# Edits to a minibinder against a bacterial nuclease

Target, a bacterial nuclease or one domain of it: MAMTPEGKVKKKIVEQLKALGCYYFFPATGGYGKSGVPDIVGCYNGKFFGIECKAGKNTPTALQEKNLREISEAYGIACVVNEDNMNDIKQILGG

Starting binder, 85 residues: SEERRRRAKAAALFFYYFLTALENGEMTDEQIDAFVEFMARFKFPVASKADLRKMRKELKKGNPPAAKELEELKKEARKEIKESS

The site centres on a hydrophobic patch of the target, formed by strand residues Tyr23, Phe25, Val41, Cys43 and Phe48. It is bordered by loop residues, including Phe26 to Thr29, Val37 and Pro38, and by a helix bearing Asn67, Glu70, Ile71 and Ala74. The binder lays helix 1 across this surface, with further contacts from the following loop, helix 2 and helix 4.

All structures and outcomes here are computed predictions, untested by experiment. Each trial is made from, and compared with, the best design so far, called the reference.

Trial 1. Y17K comes out far behind the starting design in the prediction. The binder's Tyr17, on helix 1, sits among target Phe25, Pro27, Val37, Pro38, Val41 and Ile71 and hydrogen-bonds to Asn67. The lysine variant cannot be placed reliably on the target, probably because a flexible, charged chain is a poor substitute for a ring in this largely nonpolar pocket.

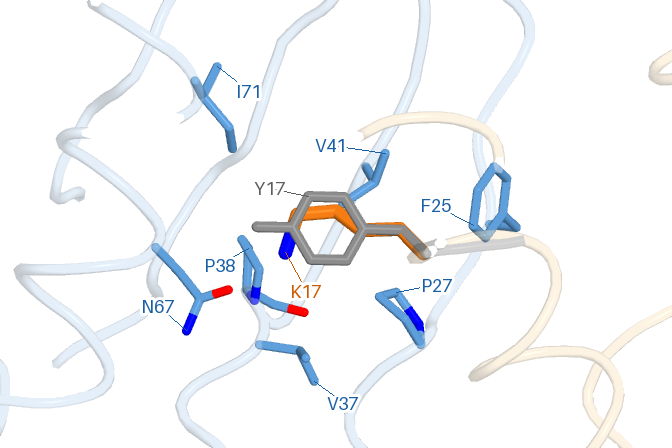
Y17K laid onto the reference pose, with the old side chain gray, the new one orange and target residues, including Phe25, Val41 and Asn67, blue. The close-ups each come from a single predicted structure, whose polar contacts are dashed; the text goes by what most predictions agree on, which may be fewer bonds.

Trial 2. M27F is expected to give a much weaker binder. Both side chains at this binder loop position touch target Phe25, but elsewhere binder Tyr17 loses its packing against target Asn67, and binder Asn24 its hydrogen bond to the target's Phe26 backbone. The rigid ring may displace neighbours that methionine accommodates.

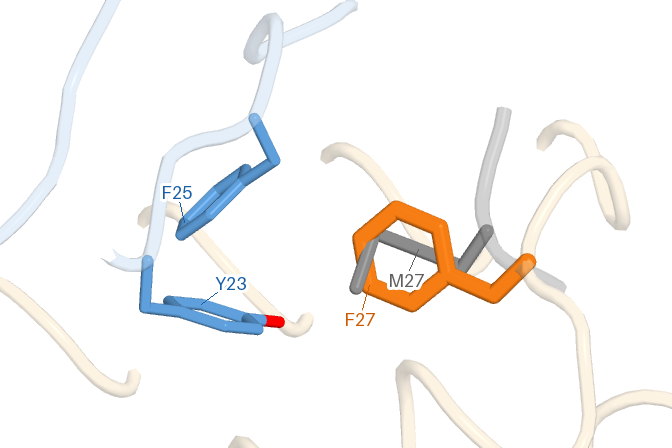
M27F beside target Tyr23 and Phe25.

Trial 3. With Y17N, the design falls far behind in the prediction. No dependable binding arrangement emerges. Asparagine can form hydrogen bonds, but is presumably too short and polar to fill the tyrosine's space between target Phe25, Val41 and Ile71.

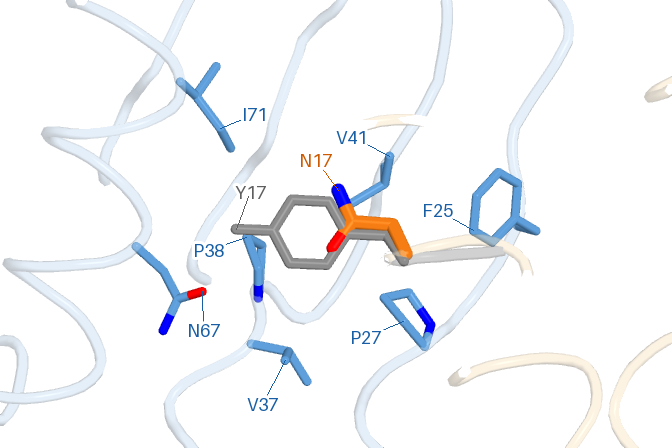
Y17N laid onto the reference pose, among target residues including Phe25, Asn67 and Ile71.

Trial 4. A10I yields a weaker predicted binder. On binder helix 1, Ala10 rests against target Phe48, and isoleucine also reaches Ile71 and Ala74. Further along, binder Glu26 gains contact with target Thr29, while binder Asn24 loses both that residue and its hydrogen bond to the target's Phe26 backbone. The branched side chain may shift how the helix sits, outweighing its added contacts.

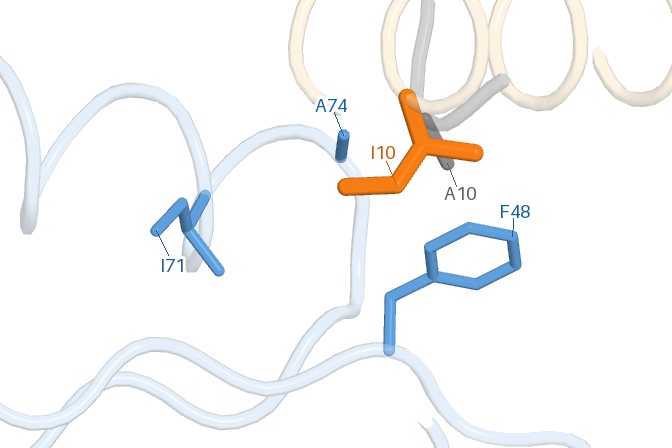
A10I with target Phe48, Ile71 and Ala74.

Trial 5. E26M comes out ahead in the prediction and becomes the reference. In the binder's loop, Glu26 only grazes target Phe26 and Thr29, whereas methionine lies against both. Binder Ala21 also gains contact with target Pro27, although binder Asn24 gives up its bond to the Phe26 backbone. A flexible nonpolar chain likely suits this edge of the site better than a carboxylate, which is costly to remove from water.

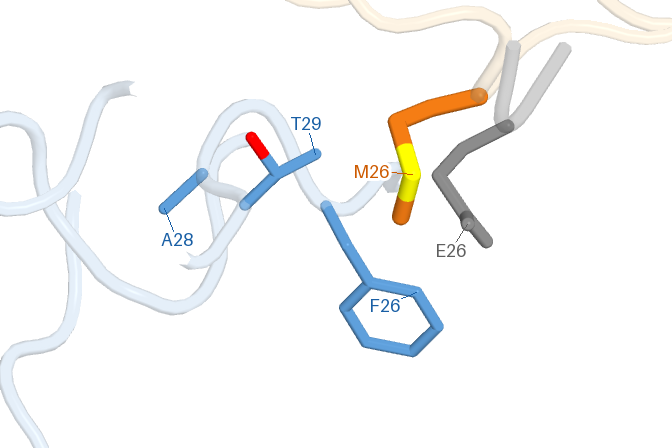
E26M with target Phe26, Ala28 and Thr29.

Trial 6. For F18Y, the prediction is much weaker binding. Phe18, on binder helix 1, only brushes target Phe25 in the reference, yet the tyrosine variant has no reliable placement. That light contact does not explain the loss; perhaps the added hydroxyl disturbs the binder's own packing.

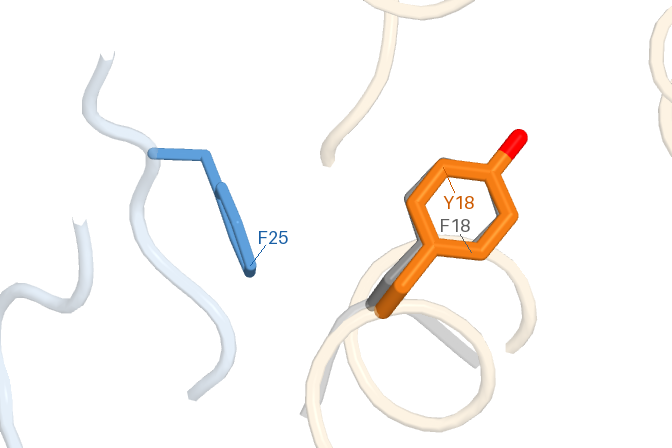
F18Y laid onto the reference pose, near target Phe25.

Trial 7. F38I and R78K together come out ahead in the prediction, and both are carried forward. On binder helix 2, Phe38 touches target Cys43, while isoleucine meets Tyr23 instead. Binder Phe14 now reaches Cys43, and binder Phe42 reaches target Gly46. On helix 4, lysine keeps the arginine's salt bridge to target Glu70 without its close approach to the positively charged Lys66. Better packing, less repulsion or both could be responsible, since neither edit is tried alone.

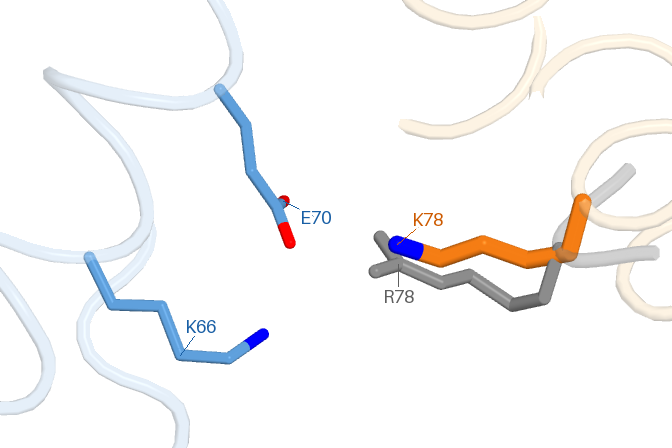
R78K with target Lys66 and Glu70.

Trial 8. S85Q leaves the prediction about level and is not kept. Neither serine nor glutamine at the binder's C-terminus makes lasting contact with the target.

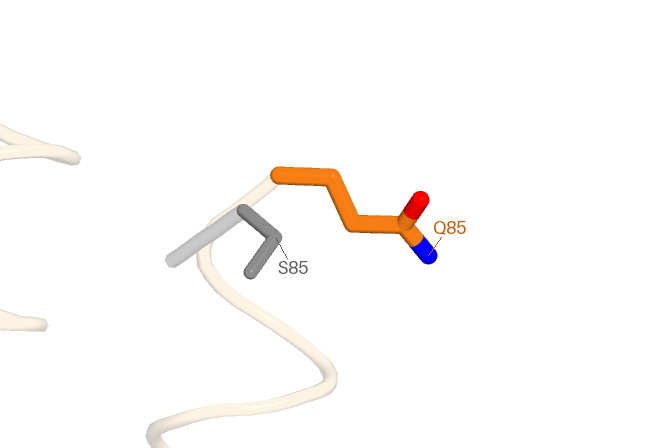
S85Q, with no target residue near enough to draw.

Trial 9. A10S is expected to make a stronger binder, and it joins the reference. Serine retains the alanine's contact with target Phe48 and adds a hydrogen bond to the backbone of Ala74, which binder Leu13 now touches too. Taken with A10I, this suggests a tight space where a small hydroxyl finds a partner but extra bulk interferes.

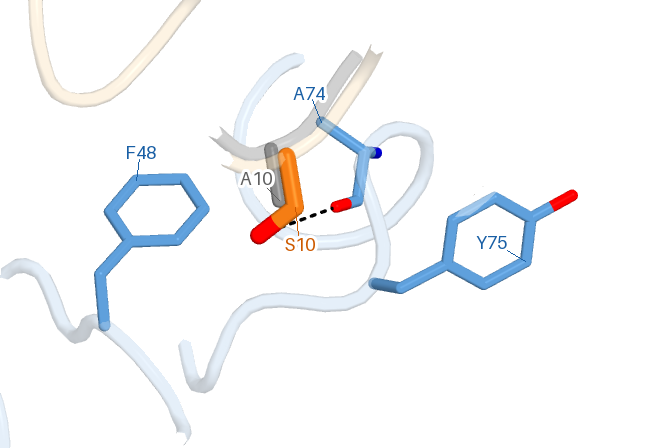
A10S with target Phe48, Ala74 and Tyr75.

Trial 10. A34R comes out roughly even in the prediction, so the reference stands. Either residue on binder helix 2 leans against target Tyr23, though with arginine, binder Gln31 loses a hydrogen bond to the target's Tyr24 backbone. The arginine's nonpolar stem may stand in for alanine while its charge stays in water.

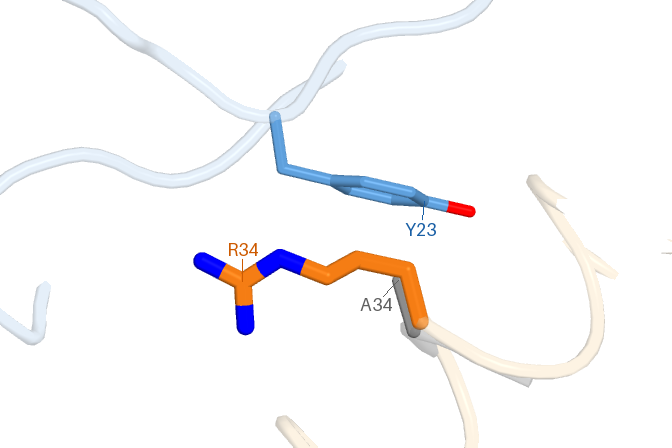
A34R beside target Tyr23.

Trial 11. Predicted binding is essentially unchanged by T20E, which is not adopted. Thr20, on binder helix 1, skims target Pro27 and Val37, and glutamate makes fuller contact with Val37. Any benefit may be offset by placing a charge near nonpolar surface.

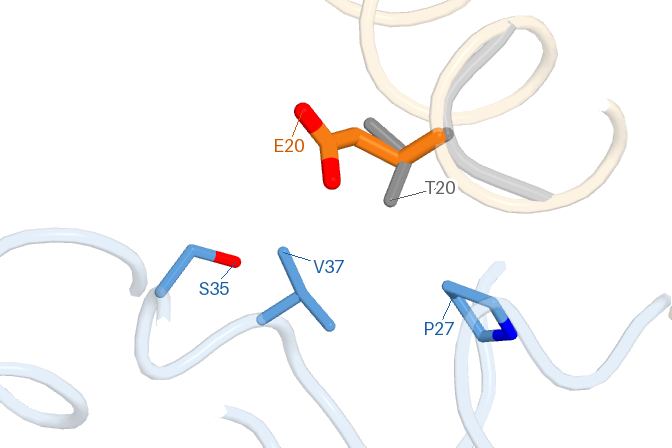
T20E with target Pro27, Ser35 and Val37.

Trial 12. E72R and S85Q together about match the reference in the prediction, and neither is kept. Binder position 72, on helix 4, and the terminal position 85 have no persistent target contact before or after, which probably explains why even a charge reversal is tolerated.

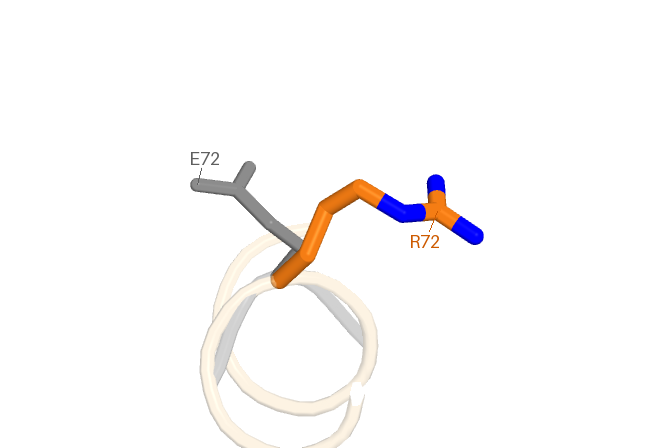
E72R, with no target residue within drawing range.

Trial 13. S85Q alone, now on the reference containing Ser10, again makes no appreciable difference to the prediction. The binder's terminus still does not engage the target, and Ser85 stays.

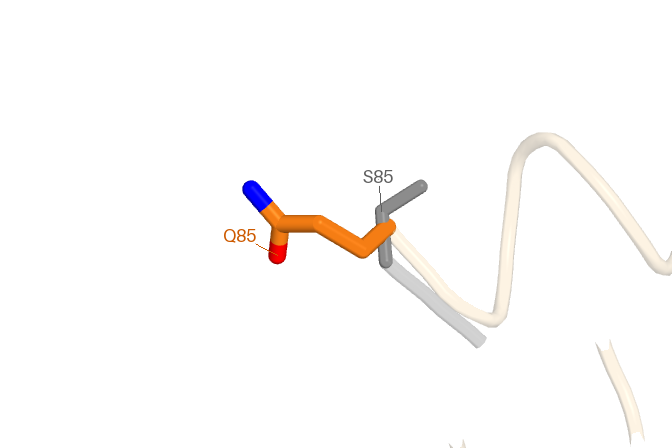
S85Q, with no target residue close enough to show.

Trial 14. Y17D is expected to be a far weaker binder. Binder Tyr17, which by now also touches target Phe48, gives way to a short, charged side chain, and the complex can no longer be modelled with confidence. Positive, neutral and negative replacements all fare badly, pointing to loss of the large aromatic side chain as the likely common cause.

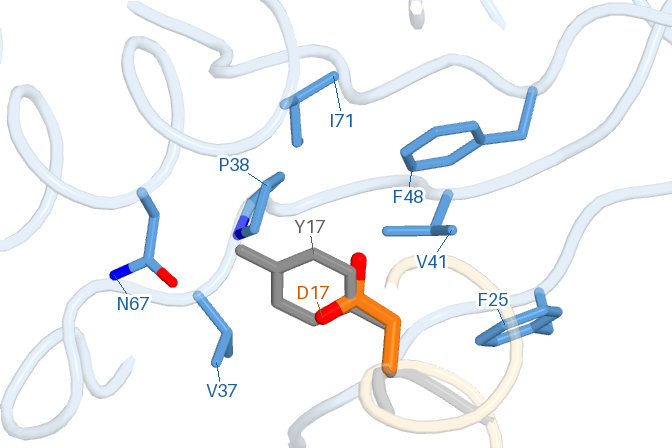
Y17D laid onto the reference pose, among target residues including Phe25, Phe48 and Asn67.

Trial 15. E58D ends up about level in the prediction and is left out. It shortens an acidic side chain on binder helix 3, where neither version holds a contact with the target.

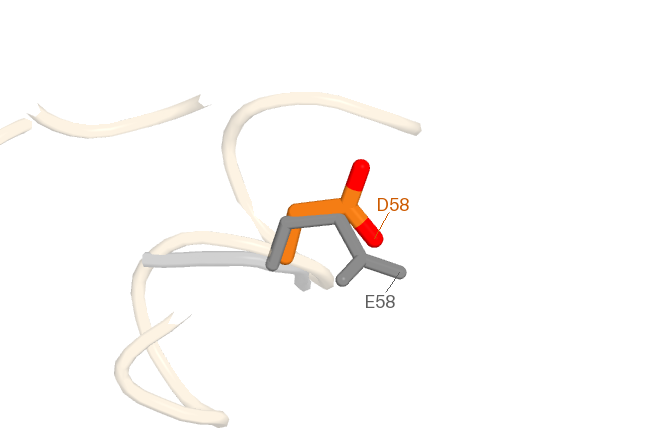
E58D, with no target residue near enough to appear.

Trial 16. A21Q puts the design far behind in the prediction. Like Ala21 on binder helix 1, glutamine touches target Phe25 and Pro27, and it adds hydrogen bonds to the backbone of Phe26 and Ala28. However, binder Met26 loses contact with those same residues, and binder Asn24 loses its bond to the target's Pro27 backbone while gaining contact with Ala28. The longer side chain seems to win its bonds by crowding out its neighbours.

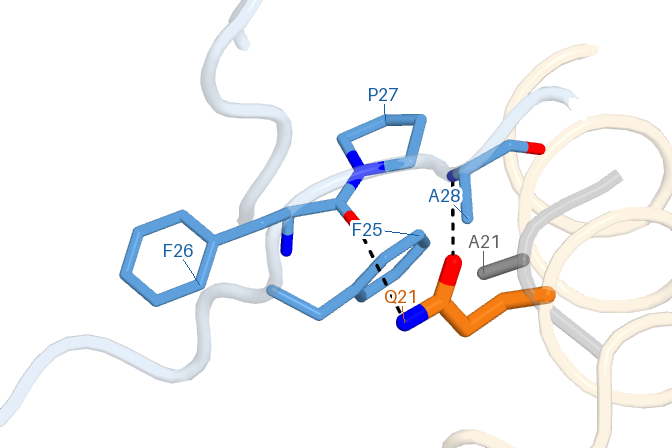
A21Q with target Phe25, Phe26, Pro27 and Ala28.

Trial 17. I38L is expected to bind about as well as the reference, which keeps Ile38. Leucine preserves the contact with target Tyr23 and adds Cys43, while binder Gln31 loses its bond to the target's Tyr24 backbone. The gain and loss may cancel.

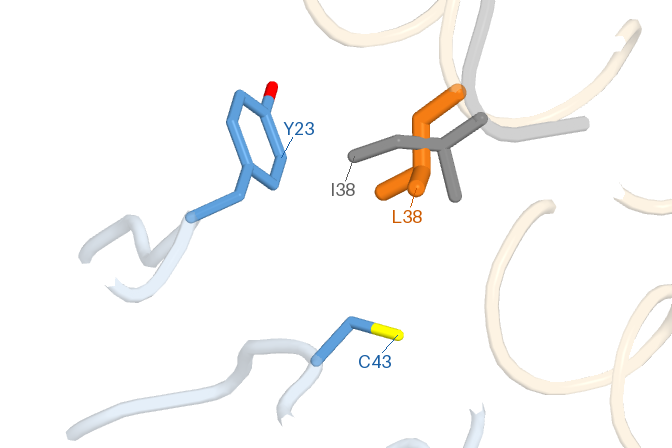
I38L with target Tyr23 and Cys43.

The best design overall is that of trial 9, carrying A10S, E26M, F38I and R78K. It comes out far ahead of the start in the prediction, with a confidently modelled interface.

Final binder: SEERRRRAKSAALFFYYFLTALENGMMTDEQIDAFVEIMARFKFPVASKADLRKMRKELKKGNPPAAKELEELKKEAKKEIKESS

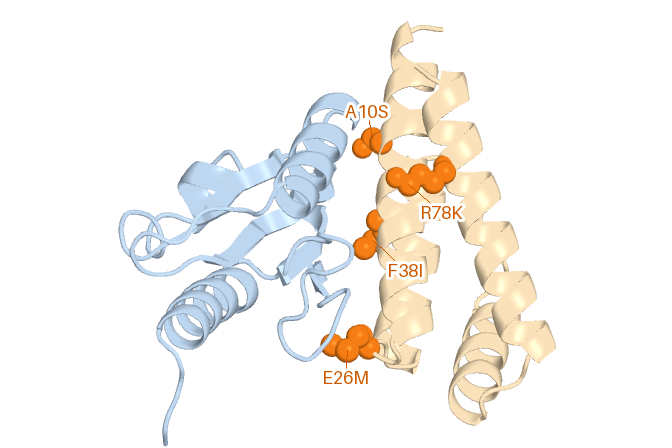
The final complex, with the target pale blue, the binder pale orange and side chains that differ from the start as orange spheres.

Against this target, the predictions favor a binder helix that covers the hydrophobic patch with Leu13, Phe14 and Tyr17, the tyrosine also hydrogen-bonding to target Asn67. They favor small binder residues on either side: serine at 10, within reach of the target's Ala74 backbone, and alanine at 21. In the binder's loop, methionine is preferred to glutamate at 26 and to phenylalanine at 27. Isoleucine or leucine at 38, against target Tyr23, does well in combination with lysine at 78, opposite target Glu70.

The changes to avoid, according to the predictions, are polar or charged replacements for the ring of binder Tyr17, a hydroxyl on Phe18, and added bulk at 10 or 21, even when it brings new contacts. The edits tried at binder positions 20, 34, 58, 72 and 85 make little predicted difference.